User: The target is a polyketide cyclase from Reichenbachiella, and the binder is a 66-residue minibinder. No binder discussed here has been made or tested; the structures and the binding effects are all computed predictions.
Target sequence: MKEIRTEILIAAPIEVLWRVFIDFESYSDWNSIMTVSGELAVGHRLKLTVNLNGKVSSFRPKLTVIEDQRQVEWVGNLGHRRIFSGNHYFHFLPEGEGQTRFVHGERFSGVFSRGILKKVMDPTEEAFHKFNASLKEYAEDLVI
Starting binder, the first incumbent: QDAEDKVINALTQMLLAGISINVEPFTAEEFKNMDFDFGGDFDFDPDTAAALKKAMQAELEELEKQ

Computed backbone of the complex, before any changes:
């Protein structure tokens, strides 16, 4: 089992941060990597677009965990038979008054060649950090 | 090299979306003989999809040499 795990401290109350996170229609105001649409309900598939290096592709991950103001998780599947899926997670942890610790990561399994794996893992983690920083900047502007 | 770049970009986008690729459940012969599509979970352009399928085939063949 492999994992990419990032976290960032955001100077916004959890209620504010959560509302920003689930307002999918406003993602274009802050998120240059990903757009999201669909119903936020367990068992439903979202439509994601991912923009990486000027290439945009669409995906339909399935929501698996939703806990109001605490977490959202989803998985995606590939192929004719279910081979493996990544468990993509967002966790919101209260961190004192007016602050939230935002944990953003993915657990996944599988065997890539070491050369390919390294070339994929590094830009993925970089994209997670960019996602987190953009969310932080946008959410903090709302509470000033 | 251009094909490798397409594969790396596609795999990175998939991982960002919460999709990982493993070819472990299939033998190379099973995969070669299947009418494999990527299902309805994502939408890649034809050149990228072809490059990815070829990379998956090569990974399976390499695993079987071990």
Take the I19V mutant first. Binder residue 19 is in the loop after helix 1. What does the mutation do?

Reply: It is predicted to be neutral, so the starting design remains the incumbent. I19 packs on target residues F59 and G76, while V19 keeps only G76. Valine is smaller but still hydrophobic, which may be why so little changes.

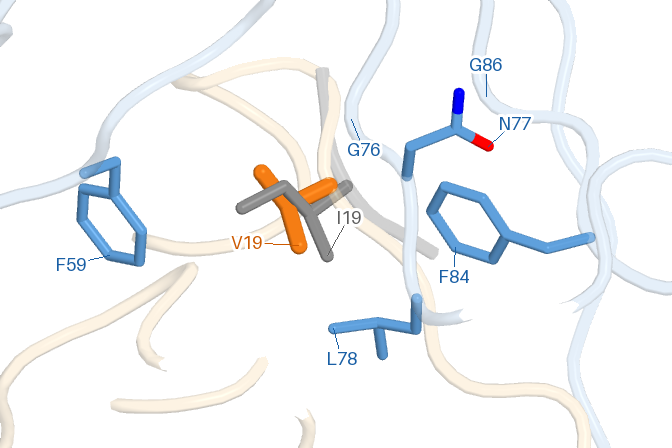
I19V, with the old side chain in gray, the new one in orange and target residues F59, G76, N77, L78, F84 and G86 in blue. The close-ups each come from a single predicted structure, whose polar contacts are dashed; the description keeps to bonds found in a majority of the models.

User: What about M34Q, in the binder's helix 2?

Reply: The score hardly moves, and the incumbent stays. M34 only grazes the target's H80, and Q34 does the same. Elsewhere, the binder's S20 side chain gains an H-bond to the backbone of G86. With so little contact at position 34, there is probably little to lose by swapping a greasy side chain for a polar one.

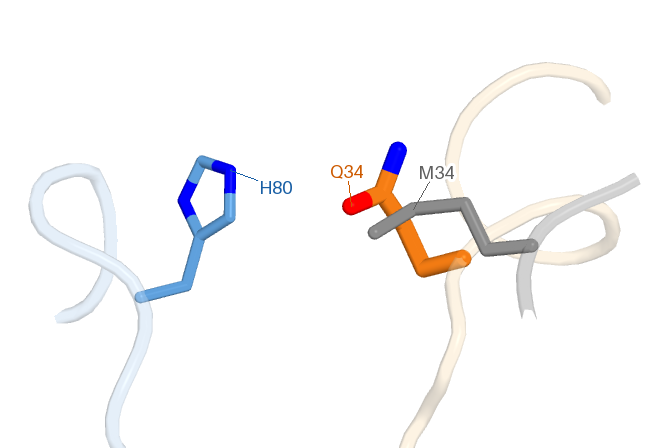
M34Q beside target residue H80.

User: Next is a double mutant, F38Y/D45E. F38 is in helix 3 and D45 in the loop after it.

Reply: This pair is also computed to be neutral, and the incumbent is unchanged. F38 packs on L78, whereas Y38 shifts to G79 and H80. D45 forms a salt bridge with the target's K55 that E45 does not hold, although the charge is the same. New H-bonds from S20 to the backbone of G86 and from E59 to S113 may offset that loss.

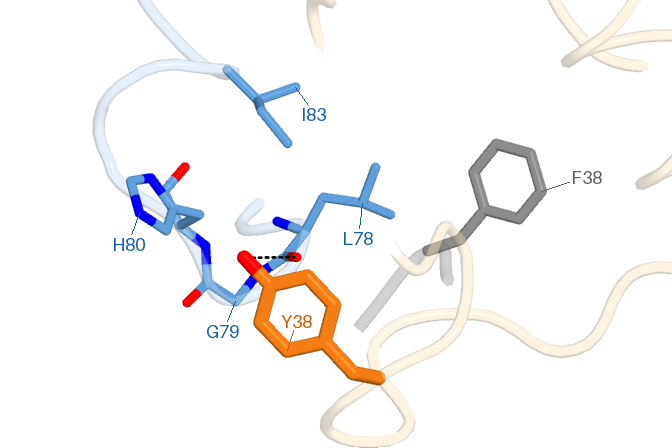
F38Y, with the old binder laid onto the new pose, near target residues L78, G79, H80 and I83.

User: How does L16W/N22Y score? L16 is in helix 1, N22 in the loop that follows.

Reply: It scores below the incumbent, which is kept. L16 packs on V50, T124, A127 and F128 of the target, and its backbone H-bonds to H88; N22 packs on F84. For the mutant, the model does not settle on a reliable placement, so there are no new contacts to compare. Tryptophan may be too large for the site L16 fills, but the two mutations are not separated.

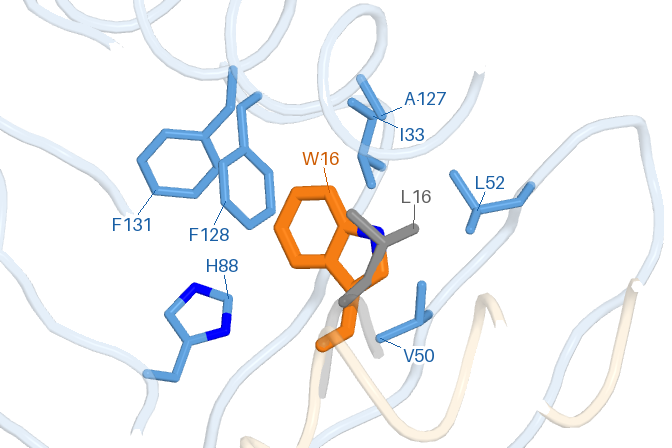
L16W, with target residues I33, V50, L52, H88, A127, F128 and F131.

User: Now I19V/I21P, both in the loop after helix 1.

Reply: This mutant is superior by the score and becomes the incumbent. V19 packs on G76 and F84, where I19 had F59 and G76. P21 packs on F84 and F112, where I21 had L78 and F112. F38 also reaches F84, D41 packs on L78, and E59 H-bonds to S113, while D41 loses its salt bridge with the target's R45. I19V alone was neutral, so valine by itself does not account for the gain; I21P alone is untested. Proline's rigidity may suit this loop.

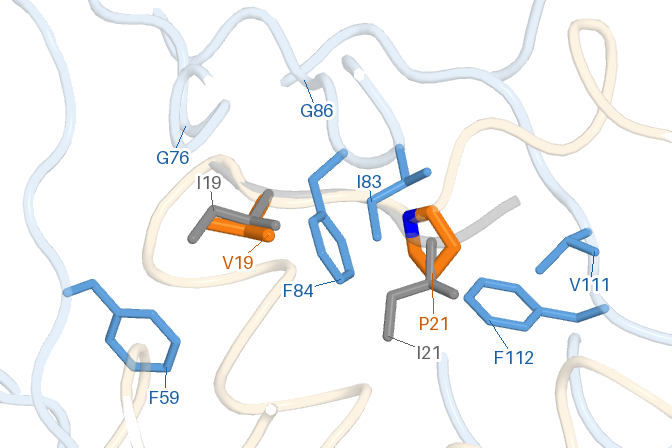
I19V/I21P, with target residues F59, G76, I83, F84, G86, V111 and F112.

User: On that background, what does L15W do in helix 1?

Reply: L15W is predicted to be deleterious, and the incumbent stays. L15 packs on F108 and T124; W15 keeps both and adds V120. The binder's K6 also moves away from the like-charged K55, which should help if anything. The contacts therefore do not explain the drop, though the bulk of tryptophan may carry a cost they don't show.

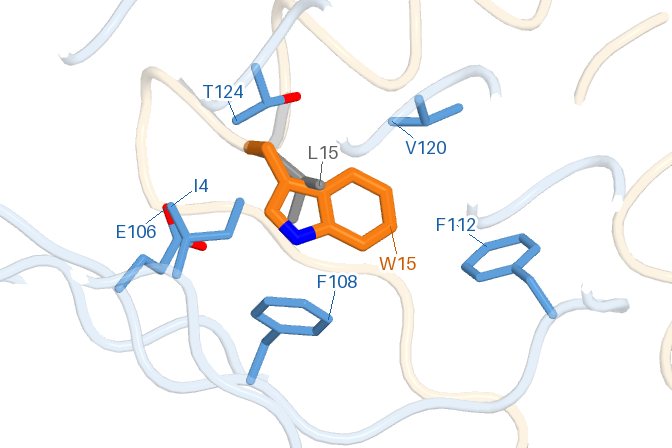
L15W, with target residues I4, E106, F108, F112, V120 and T124.

User: And L16F/G18T, at the end of helix 1 and the start of the loop?

Reply: Affinity is expected to be greatly reduced, so the mutant is dropped. In the incumbent, L16 packs on V50, A127 and F128, and G18 pairs backbone to backbone with G76. The model finds no dependable pose for the mutant. Both replacements are bulkier than what they replace, which may disturb this close-fitting stretch, but the pair cannot be untangled.

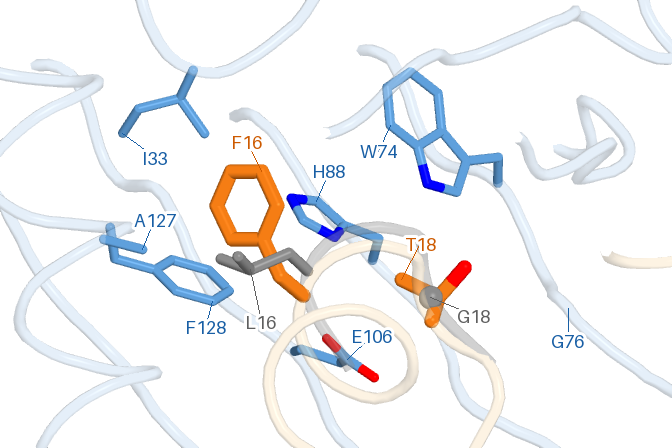
L16F/G18T, with target residues I33, W74, G76, H88, E106, A127 and F128.

User: Consider N9K/S20R: N9 is in helix 1, S20 in the loop.

Reply: The mutant is inferior by the score, and the incumbent holds. N9 H-bonds to N53, but K9 merely brushes L52. R20 keeps the backbone pairing with S85, the packing on F108 and the H-bond to the backbone of S109, and adds packing and an H-bond to S109 itself. V19 loses F84. Losing the N9 H-bond may outweigh what arginine gains, though neither mutation was tried alone.

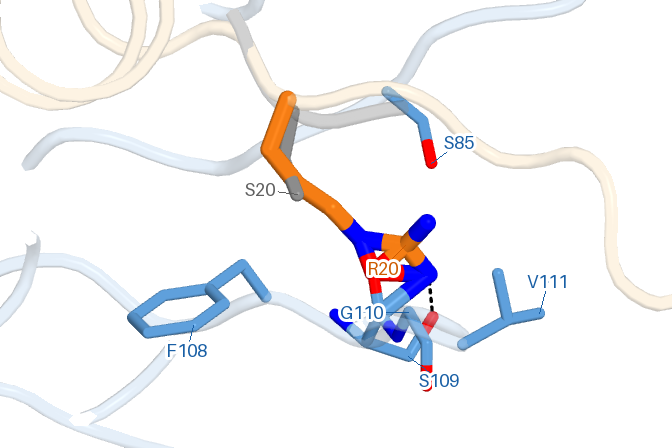
S20R, with target residues S85, F108, S109, G110 and V111.

User: What happens with S20A/V23L, both in that same loop?

Reply: This one is computed to be favorable and is the new incumbent. A20 keeps the backbone pairing with S85 and the packing on F108, but gives up the side-chain H-bond to the backbone of S109. V23 packs on V111, while L23 lightly touches I83 and F112. V19 regains F59. Small, nonpolar alanine may suit the spot beside F108, but the credit belongs to the pair.

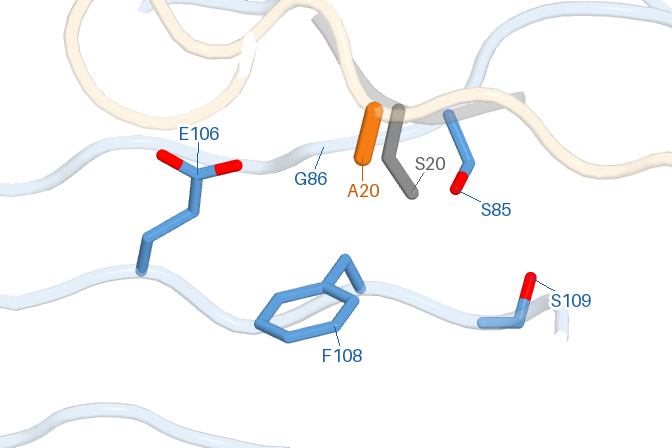
S20A, with target residues S85, G86, E106, F108 and S109.

User: Then T12I/A20S, which pairs a helix 1 mutation with a return to serine at position 20?

Reply: No real change is predicted, and the incumbent is retained. I12 keeps T12's packing on L52, P123 and T124 and adds V120. S20 recovers its H-bond to the backbone of S109. Against that, N9 loses its H-bond to N53 and V19 its packing on F59, so gains and losses may roughly cancel.

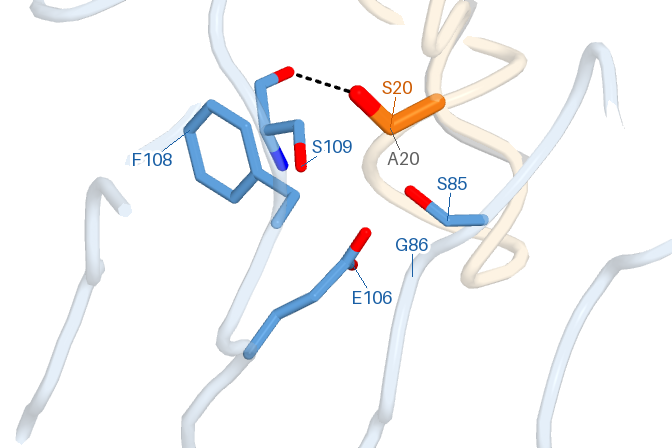
A20S, with target residues S85, G86, E106, F108 and S109.

User: M34Q was tried on the starting design. What does it do on this incumbent?

Reply: Here it scores below the incumbent, which stays. M34 now packs on the target's I83, and Q34 makes no lasting contact. M14 loses F84, and V19 loses both F59 and F84. A polar side chain is likely a poor partner for I83, a contact M34 lacked in the starting design.

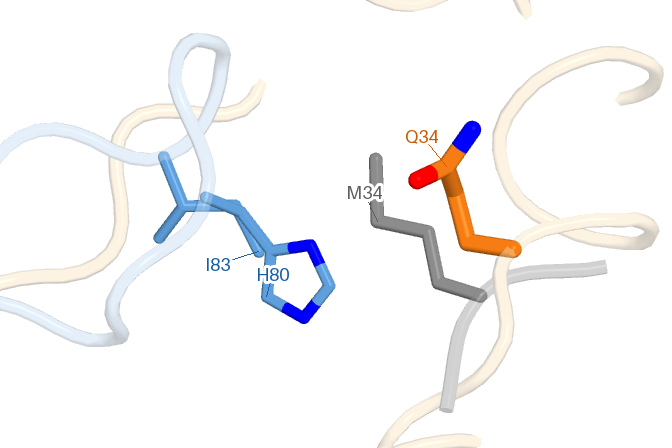
M34Q, with target residues H80 and I83.

User: How about D41L in helix 3?

Reply: D41L is expected to enhance affinity, and it is carried forward. D41 has only slight contact with S58, its earlier salt bridge with R45 being long gone. L41 packs on F84, at the cost of N22's packing on S109. A hydrophobic side chain probably suits the aromatic F84 better than a charged one.

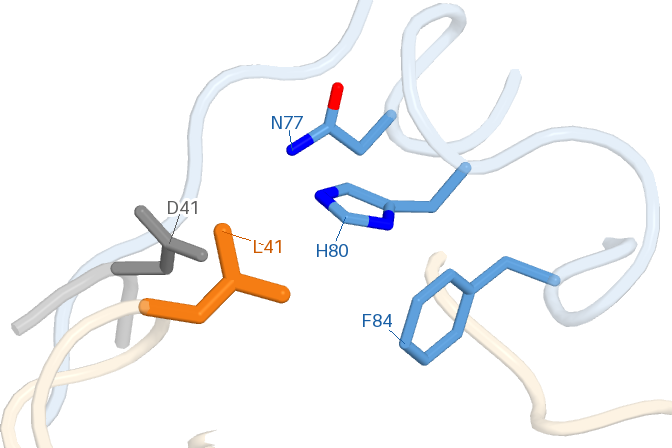
D41L, with target residues N77, H80 and F84.

User: And Q13R/E59K, in helices 1 and 4?

Reply: It falls far below the incumbent by the score and is rejected. Q13 H-bonds to S57 and to the backbone of V50 and K55, and packs on V50, L52 and F59. E59 H-bonds to S113 and its backbone, and packs on F112, S113 and I116. The mutant has no trustworthy pose. Added positive charge near K55 may contribute, but the two mutations are not isolated.

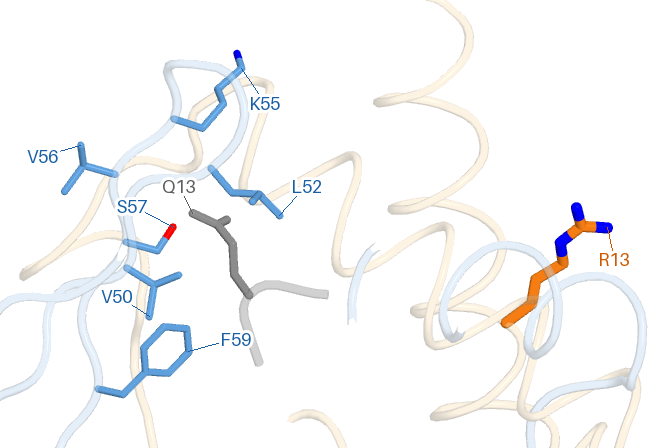
Q13R, laid onto the earlier design's pose, with target residues V50, L52, K55, V56, S57 and F59.

User: What does G40E do, also in helix 3?

Reply: G40E is predicted to be neutral, leaving the incumbent in place. Neither G40 nor E40 has a steady contact with the target, so the new charge probably has nothing close by to act on.

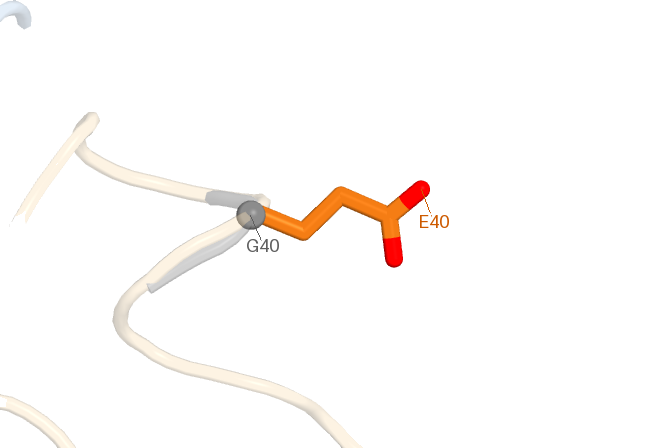
G40E, with no target residue close enough to be drawn.

User: Next, P25A, in the loop before helix 2?

Reply: P25A scores above the incumbent and replaces it. P25 hardly meets the target's R82, while A25 packs on it. E24 gains packing on G110 and M34 regains I83, though L41 loses F84. The smaller alanine may let the loop sit closer.

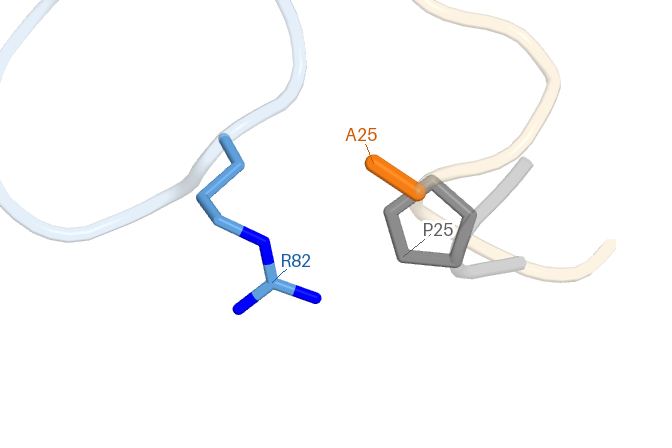
P25A beside target residue R82.

User: Finally, T12I by itself?

Reply: It is computed to be neutral, so the incumbent stands. I12 again adds V120 to L52, P123 and T124, but N9 loses its H-bonds to N53 and to the backbone of L52. Extra hydrophobic contact may simply be offset by lost polar contact.

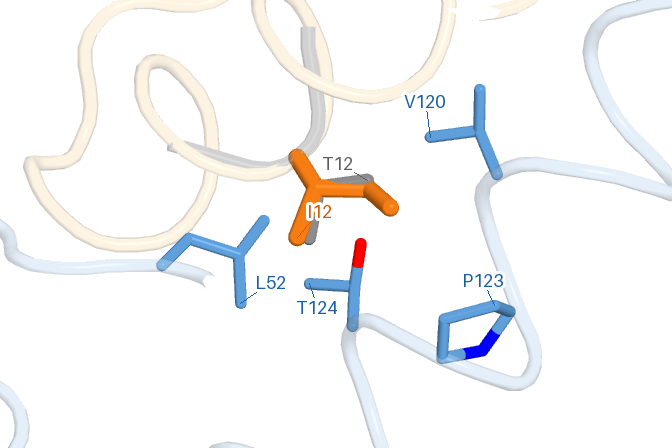
T12I, with target residues L52, V120, P123 and T124.

User: Which design ends up best?

Reply: The P25A mutant, which carries I19V, S20A, I21P, V23L, P25A and D41L. It is predicted to be far superior to the starting design.
Final binder: QDAEDKVINALTQMLLAGVAPNLEAFTAEEFKNMDFDFGGLFDFDPDTAAALKKAMQAELEELEKQ

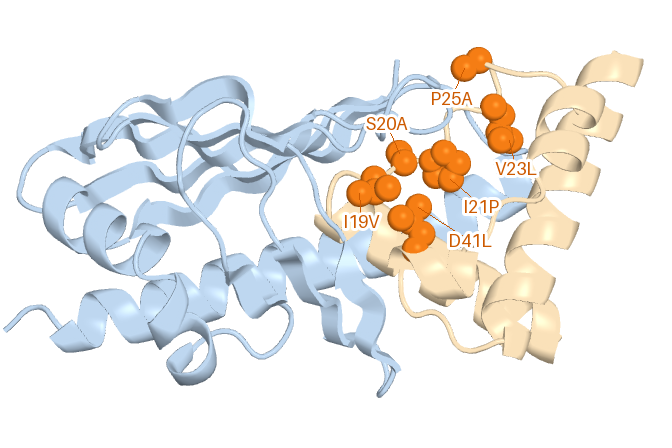
The whole final complex, with the target pale blue, the binder pale orange and the side chains that differ from the start as orange spheres.

User: So what does this target want from a binder?

Reply: The predictions favor a hydrophobic helix 1 with a few well-placed polar groups. L11, L15 and L16 pack on F112, F108, V120, V50 and F128. Leucine looks best kept at 15, where tryptophan scores worse, and probably at 16, where both aromatic replacements did badly, though each came with a second mutation. T12 tolerates isoleucine without gain.

Among the polar positions, N9 H-bonds to N53, Q13 to the S57 region and E59 to S113. Lysine at 9, or arginine at 13 with lysine at 59, is best avoided, with the caveat that these were tested only in pairs. E4 and D45 offer negative charge to K119 and K55, but D45E, alongside F38Y, costs nothing, so the K55 salt bridge may not be essential.

The loop from G18 to A25 favors compact side chains: V19, A20 and P21 lie against F59, G76, F84, F108 and F112, and A25 meets R82. G18 is probably best left as glycine. Around I83 and F84, hydrophobic M34 and L41 are favored. Glutamine at 34 is harmful only once M34 packs on I83, so a mutation is worth retesting when the background changes. Position 40 faces no contact and matters little.